# Reading the interface of a peptidase A2 minibinder

The target is a peptidase A2 domain-containing protein from Cyanophyceae, possibly just one domain of it.

Target sequence: MGEVRVTVKLINATDEKLINRGLLNPNLLRVYETQALVDTGATHAVIPMNIVQLLGLKISGQQIAEFADSRQEVVGLTSSVIIQIEGLDTIQTALVTGSEVLIGQTVLEDLNLLVDCRGERLTLNSKTS

The binder begins as a 63-residue, three-helix miniprotein: SIDWTLLERKIEDPEALQRALARRTDAQERFLDEGETTLEEFQRDIQAVSQELEELYRKAIAQ

In silico complex, binder last:
């Protein structure tokens, strides 16, 4: 079974809000582009701490995360982050952990995307959810 | 404009970068969410930290 990876842009939602209000120069928008692993077994998106800090996202809550080995950790939740995949945007909170960006079910459902494991890509779901 | 992905990979002083980014985020939150600063104070704060971020970026890409 091949891994599905997708290029994502992670965008500071507060920066975008200020830009839309004409209060911040668009050239100052914090955007981070990376390959994310699509994990259909994960509910929430995951963003490593170094990327959270680079984007200036606040950690505004906590959640218990359960890993595949049944271990539980308390991890932080980000403030709102915009996740952009193939020109589609969703606003999410994400778990702060790990060493790579993960895309979970909340992103896939909001963007109406299906995982094509054989093609190693995301495709648009033709049915509305 | 700053390539944030490249900056993160090439930064010489990651703690200085994190401090500047935190200052920017704090200035934005104090203005937008808390109403603790005026527009003029916000613009001054953003101008100062943006100059610092550009200098950090210039040093990082000059390698």
């Amino acid at each position: 079974m091949g891994e599905v990876r997708v290029t994502v842009k992670l965008i500071n939602a507060t920066d975008e809000k200020l830009i839309n209000r004409g209060l911040l120069n668009p050239n100052l928008l914090r955007v981070y582009e990376t390959q994310a692993l699509v994990d259909t077994g994960a509910t929430h998106a995951v963003i490593p701490m170094n990327i959270v800090q680079l984007l200036g996202l606040k950690i505004s809550g906590q959640q218990i995360a359960e890993f595949a080995d049944s271990r539980q950790e308390v991890v932080g939740l980000t403030s709102s982050v915009i996740i952009q995949i193939e020109g589609l945007d969703t606003i999410q909170t994400a778990l702060v952990t790990g060493s790579e960006v993960l895309i979970g079910q909340t992103v896939l459902e909001d963007l109406n995307l299906l995982v094509d494991c054989r093609g190693e890509r995301l495709t648009l779901n033709s049915k509305t959810s | 404009s700053i390539d944030w992905t490249l900056l993160e990979r090439k930064i010489e002083d990651p703690e200085a970068l994190q401090r500047a980014l935190a200052r920017r985020t704090d200035a934005q939150e104090r203005f937008l969410d808390e109403g603790e600063t005026t527009l003029e104070e916000f613009q001054r704060d953003i101008q100062a930290v943006s100059q610092e971020l550009e200098e950090l970026y210039r040093k990082a890409i000059a390698q």

The site on the target spans helical residues such as D15, L18, L28 and L54, a strand carrying V31, Y32 and E33, and loops bearing L23, L24, R30, G56 and K58. Every structure and outcome here is a model's prediction, with nothing measured in a lab. Mutations are always in the binder, and each trial starts from the running best, initially the starting design.

## 1. T25→K

The T25→K variant and the running best are predicted to bind about equally: true or false?

False; the variant is predicted to bind worse. In helix 2, T25 hydrogen-bonds to the target's R30 and G56 backbone and rests against its K58. Lysine keeps none of this, plausibly because it is long and positive in a spot flanked by positive charges.

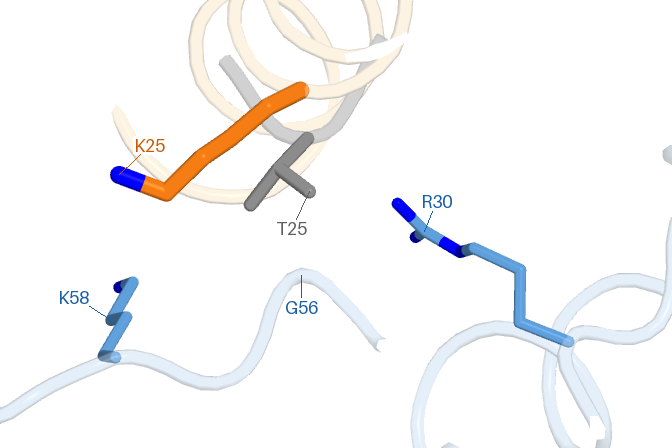
T25→K near target R30, G56 and K58, with the old side chain gray, the new one orange and target residues blue. Dashes in these pictures mark polar contacts in a single prediction; a bond that most other predictions lack is treated as absent in the text.

## 2. E8→F/Q28→K/F31→V

What is E8→F/Q28→K/F31→V likely to do to predicted binding?

Diminish it greatly, leaving no reliable pose. Beforehand, E8 hydrogen-bonds to target N50, Q28 hydrogen-bonds to target D15, and F31 covers target L18 and L23. The blame cannot be divided among the mutations.

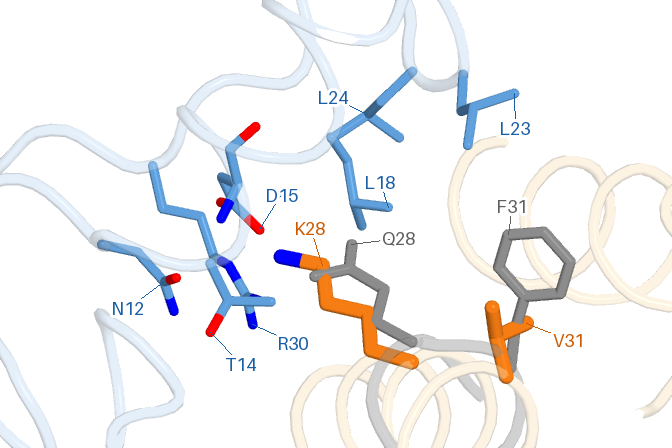
Q28→K/F31→V laid onto the earlier pose, near target D15, L18 and L23.

## 3. W4→I

Is the W4→I variant better, worse or tied in predicted binding?

Worse. Tryptophan in helix 1 lies against target R30 and V31 and hydrogen-bonds to the target's L29 backbone. Isoleucine touches target R30, Y32 and L54, but has neither a donor nor a flat ring, which may explain the drop.

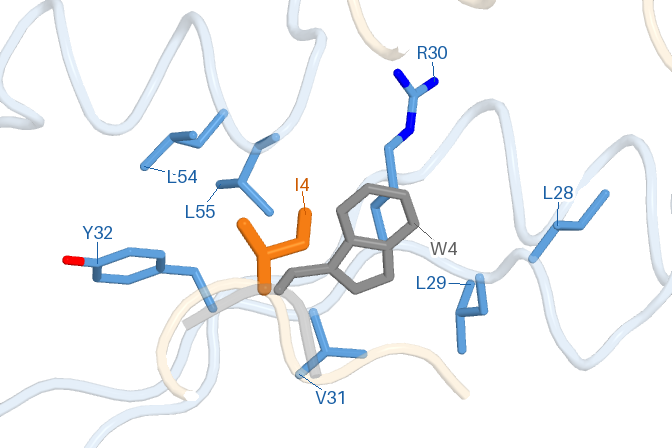
W4→I beside target L29, R30, V31, Y32 and L54.

## 4. E8→Y

Is the predicted effect of E8→Y on affinity positive, negative or null?

Negative. This helix 1 position keeps target L54 and adds target Y32, but loses its hydrogen bond to target N50. An aromatic contact apparently does not make up for glutamate.

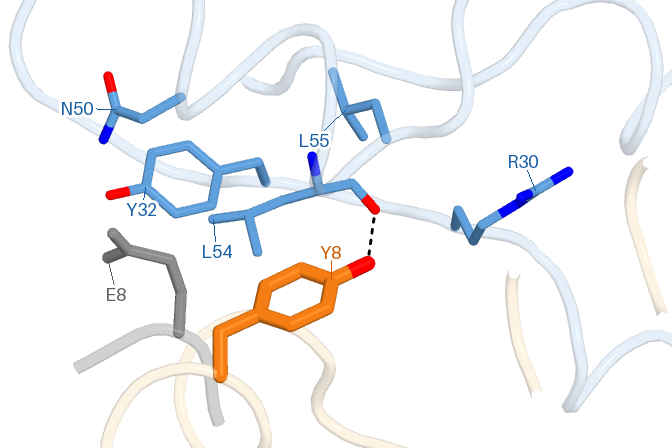
E8→Y among target Y32, N50 and L54.

## 5. L21→V

True or false: L21→V leaves predicted binding about the same?

False; the variant is predicted to bind better and becomes the running best. Valine in helix 2 touches target L54, as leucine does. Binder L17 now reaches that residue too, and binder D33 forms a salt bridge with target K58, although W4 and T25 lose hydrogen bonds to the target's backbone. The shorter side chain may let the helix settle differently.

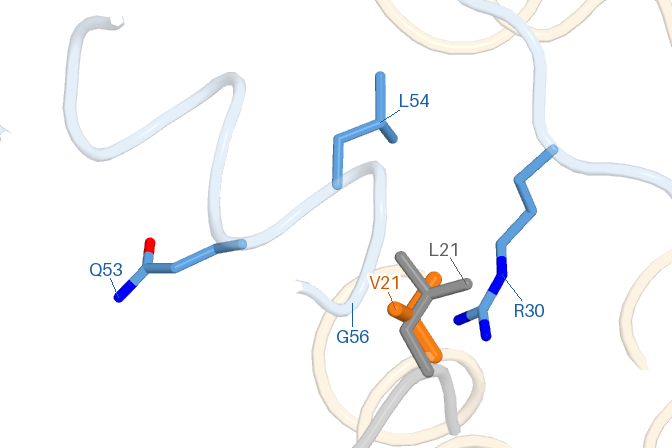
L21→V near target R30, Q53, L54 and G56.

## 6. W4→F/I11→V/S50→A

What does the model expect W4→F/I11→V/S50→A to do to binding?

Diminish it. W4 now touches target R30 and L54, and phenylalanine keeps only R30. Loop position 11 has no lasting target contact either way, while A50 in helix 3 meets target L28 more firmly than serine. This trial alone singles out no cause.

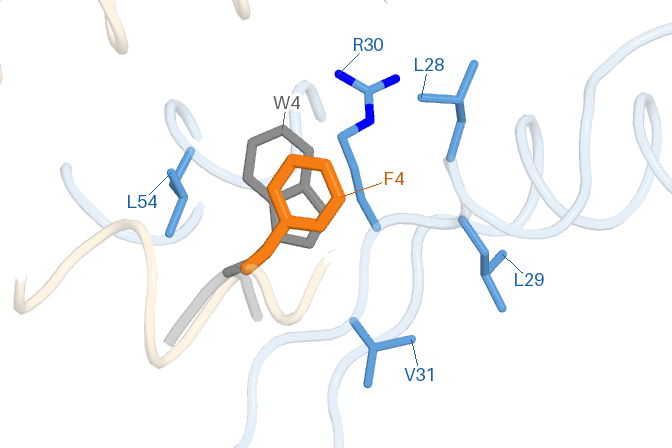
W4→F near target L29, R30, V31 and L54.

## 7. W4→F

Which describes predicted binding with W4→F alone: better, worse or a tie?

Worse. Phenylalanine again keeps target R30 and loses target L54. The smaller ring seems to fill this space less well in the present design, which could also account for trial 6.

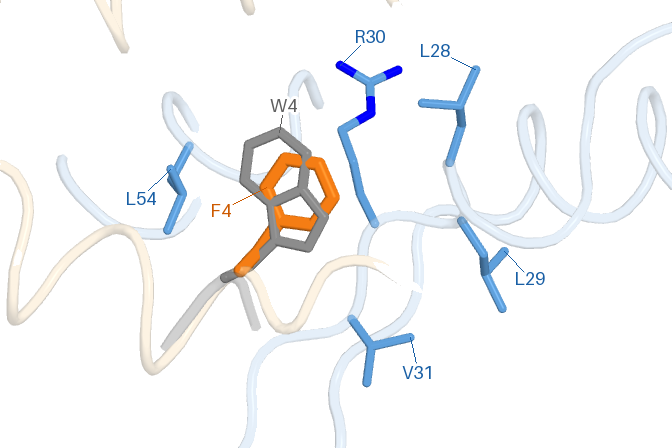
W4→F with target L28, L29, R30 and L54.

## 8. Q18→E

Does Q18→E have a positive, negative or null effect on computed affinity?

Null, or nearly so, and the running best stays. Q18 in helix 2 only grazes target Q53 and L54, and glutamate grazes Q53. The position seems peripheral enough to tolerate a charge, even though binder T25 loses its hydrogen bond to target R30.

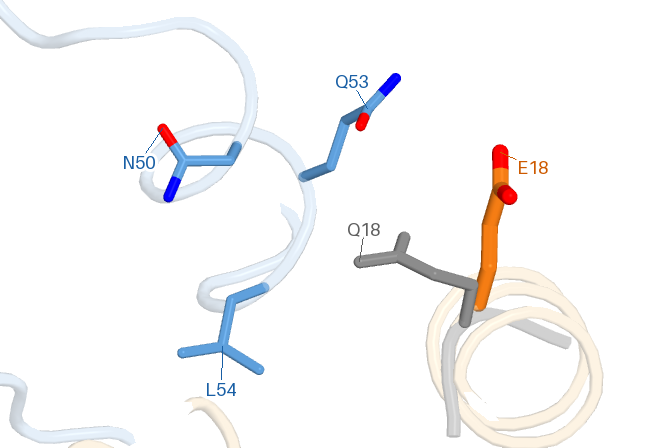
Q18→E near target N50, Q53 and L54.

## 9. W4→F/V49→I/S50→A

The W4→F/V49→I/S50→A variant is expected to match the running best: true or false?

False; it is predicted to bind worse. Position 49 in helix 3 makes no consistent target contact, A50 meets target L28, and F4 again misses target L54. The outcome resembles W4→F alone, so the helix 3 mutations offer no rescue.

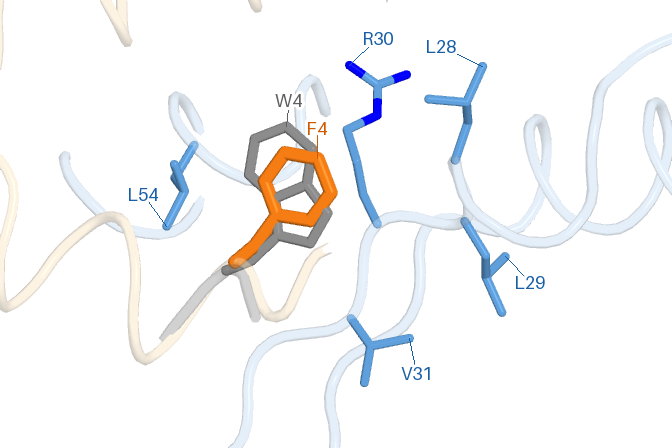
W4→F alongside target R30, V31 and L54.

## 10. F42→I

What is the likely effect of F42→I on modelled binding?

A large drop, with no dependable placement of the binder. F42 in helix 3 only brushes target L18 and L23, so its contacts do not explain the size of the loss. The ring may support the binder's own fold.

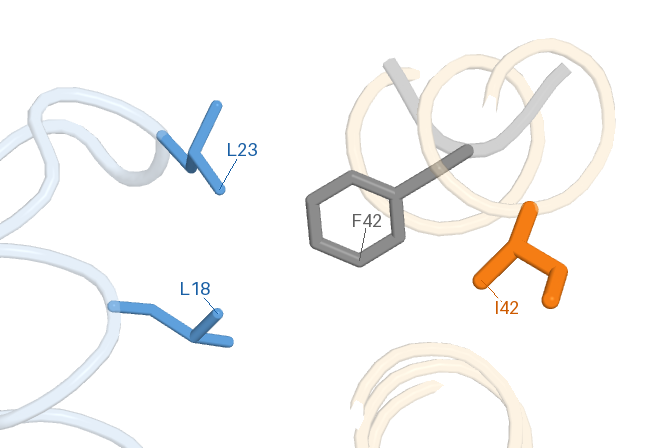
F42→I facing target L18 and L23.

## 11. E8→R

Better, worse or tied: how is E8→R predicted to bind?

Worse. Like glutamate in the running best, arginine lies against target Y32 and L54, and it adds a hydrogen bond to Y32. However, binder D33 loses its salt bridge with target K58. As with tyrosine, a larger residue here may disturb the overall fit.

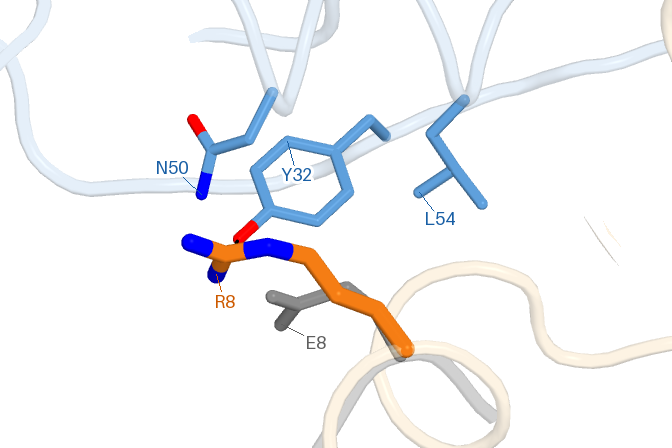
E8→R among target Y32, N50 and L54.

## 12. R24→W

Is the expected effect of R24→W on affinity positive, negative or null?

Negative. R24 in helix 2 forms a salt bridge with target D15 and hydrogen-bonds to the target's L28 backbone, but sits close to the like charge of target R30. Tryptophan trades those bonds for contact with target L24, while still touching L28 and R30. Binder Q28 also loses its hydrogen bond to target D15, perhaps crowded by the ring.

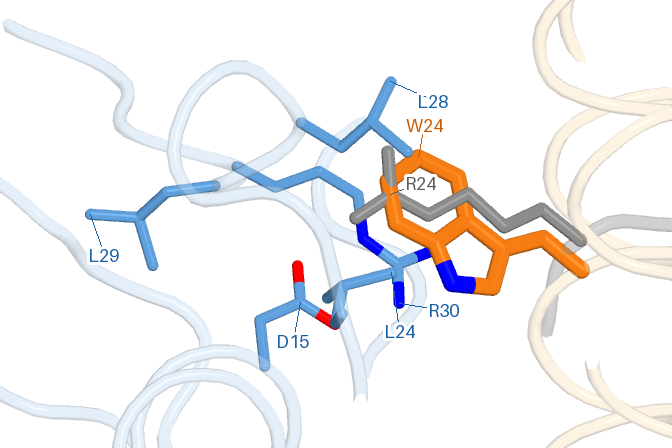
R24→W near target D15, L24, L28 and R30.

## 13. I46→L

True or false: I46→L and the running best tie in predicted binding?

False; the variant is predicted to bind worse. Isoleucine in helix 3 skims target L24 and L28, whereas leucine presses on L24 alone. Contacts are gained elsewhere, so the interface offers no clear explanation.

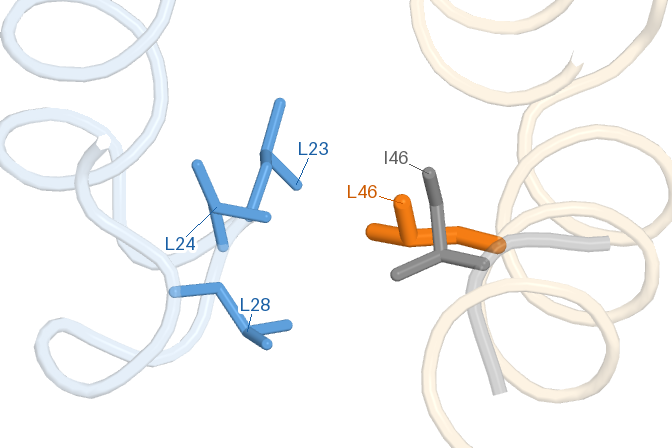
I46→L beside target L23, L24 and L28.

## 14. I2→A/R24→S/S50→T

What is I2→A/R24→S/S50→T likely to do to computed binding?

Diminish it sharply; the model cannot settle on a pose. I2 has no stable target contact and S50 only skirts target L28, so R24, with its bonds to target D15 and L28, is the natural suspect. The trial does not isolate it, however.

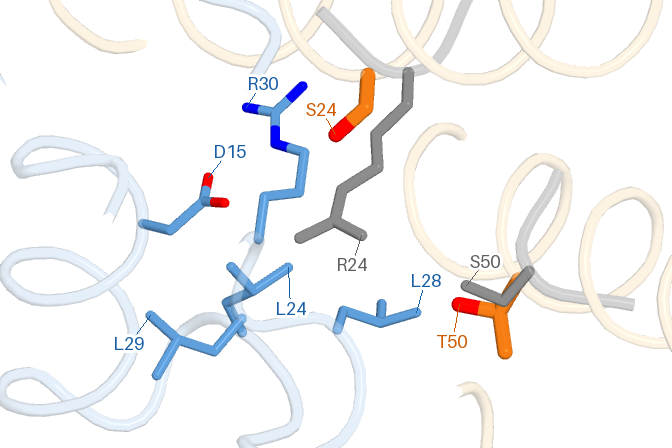
R24→S/S50→T near target D15, L24, L28 and R30.

## 15. T5→H

Would you tag predicted binding for T5→H as better, worse or a tie?

Worse, by a wide margin. T5 in helix 1 lies against target Y32 and hydrogen-bonds to the backbone of target E33. Histidine keeps Y32 but loses the bond, suggesting that a short hydroxyl side chain suits this strand. The salt bridge from binder D33 to target K58 also disappears.

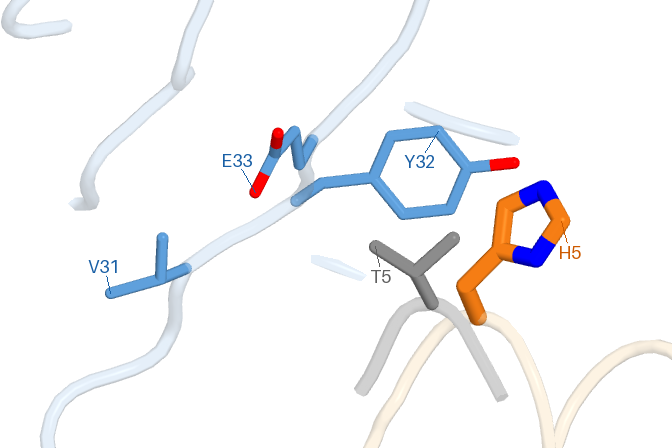
T5→H against target V31, Y32 and E33.

## 16. I2→L

Is the modelled effect of I2→L on affinity positive, negative or null?

Negative. In the N-terminal loop, isoleucine has no regular target partner and leucine just brushes target N27. Binder E8 loses target Y32 while other contacts appear, leaving the cause unclear.

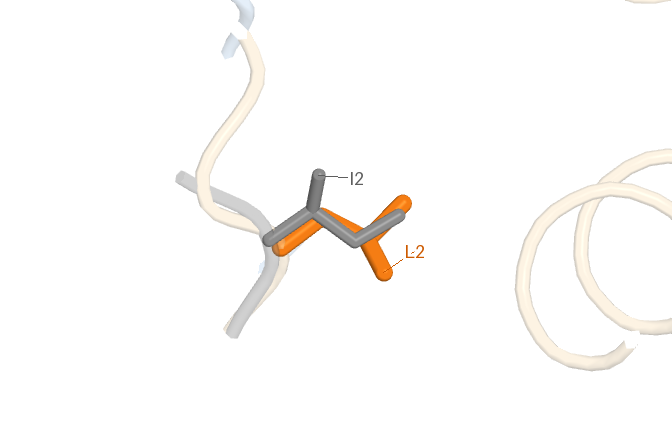
I2→L, with no target residue close enough to be drawn.

## 17. R24→I

The R24→I variant is predicted to bind about as well as the running best: true or false?

False; it is predicted to bind better and is carried forward. Isoleucine gives up the bonds to target D15 and L28 but still lies against target R30, now without charge repulsion. Binder W4 leaves target L54 for L29 and V31, regaining its hydrogen bond to the L29 backbone. Since tryptophan also removes the charge, moderate size probably matters too.

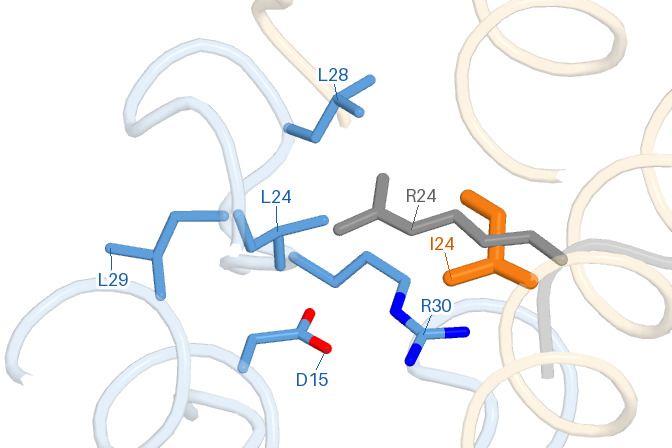
R24→I near target D15, L28, L29 and R30.

## 18. W4→F/I24→L/S50→A

What does the model expect of binding with W4→F/I24→L/S50→A?

It is likely enhanced, and this variant becomes the running best. F4 touches target L29 and R30, losing tryptophan's hydrogen bond and its contact with target V31. Binder L24 stays against target R30, and A50 against target L28. No single mutation can take the credit, but the earlier losses with W4→F all had R24 present, so its effect may depend on position 24.

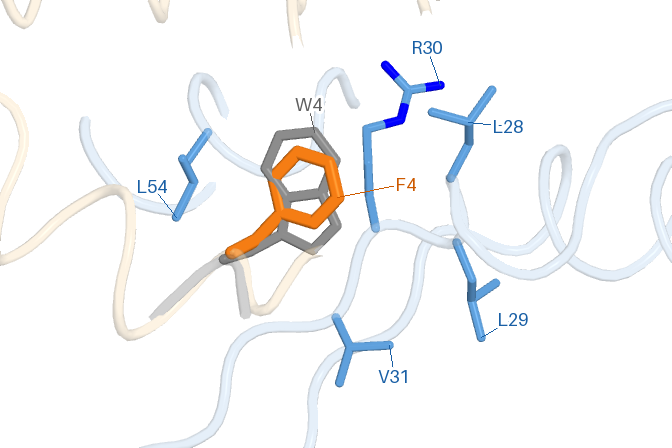
W4→F amid target L28, L29, R30 and V31.

## 19. T5→Y

Is T5→Y better, worse or tied in predicted binding?

Far worse. Like histidine, tyrosine keeps target Y32 but loses the hydrogen bond to the target's E33 backbone. Neighboring binder F4 also loses target L29. A ring seems too bulky to replace threonine here.

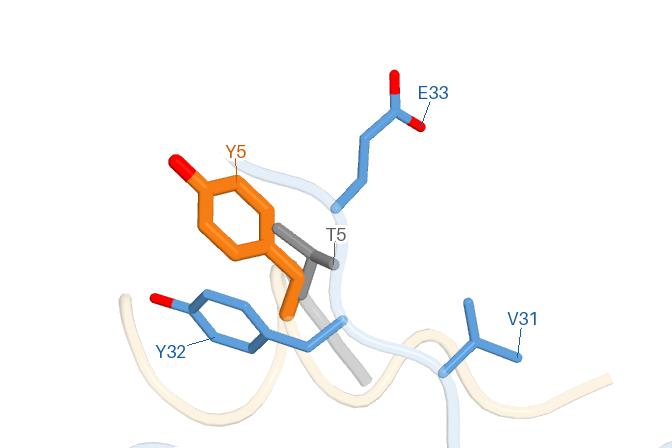
T5→Y beside target V31, Y32 and E33.

## What this target wants

The overall best comes from trial 18 and carries W4→F/L21→V/R24→L/S50→A relative to the start. It is predicted to bind far better than the starting design, with a confidently modelled interface.

Final sequence: SIDFTLLERKIEDPEALQRAVARLTDAQERFLDEGETTLEEFQRDIQAVAQELEELYRKAIAQ

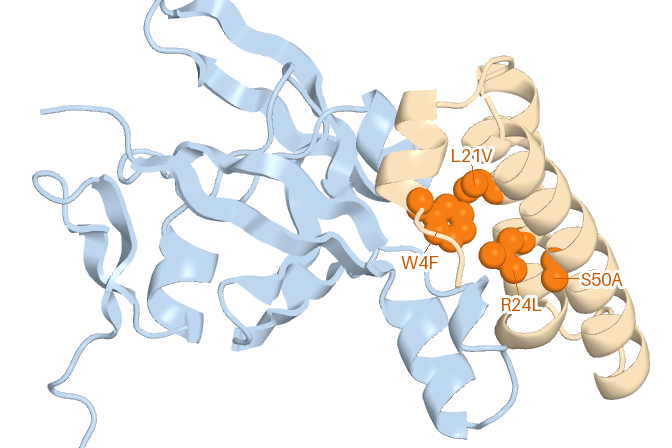
The final complex, with the target pale blue, the binder pale orange and side chains that differ from the start as orange spheres.

Along the target's strand, the predictions favor threonine at binder position 5, bonded to the E33 backbone. They also favor an aromatic at position 4 against target L29 and R30, with phenylalanine succeeding only alongside L24 and A50 in the binder.

In helix 2, they favor valine at 21 and a medium aliphatic residue at 24, against target R30. Polar residues surround these: binder T25 bonds to target R30 and G56, Q28 to target D15 and R30, and E29 and D33 pair with target K58. Binder E8 and L17 cover target L54, while L32, I46 and A50 meet target L18, L24 and L28, respectively.

The predictions argue against rings at binder position 5, tyrosine or arginine at 8, lysine at 25, and arginine or tryptophan at 24. They also favor keeping I2, F42 and I46, where replacements lower predicted binding despite the originals' light contact with the target.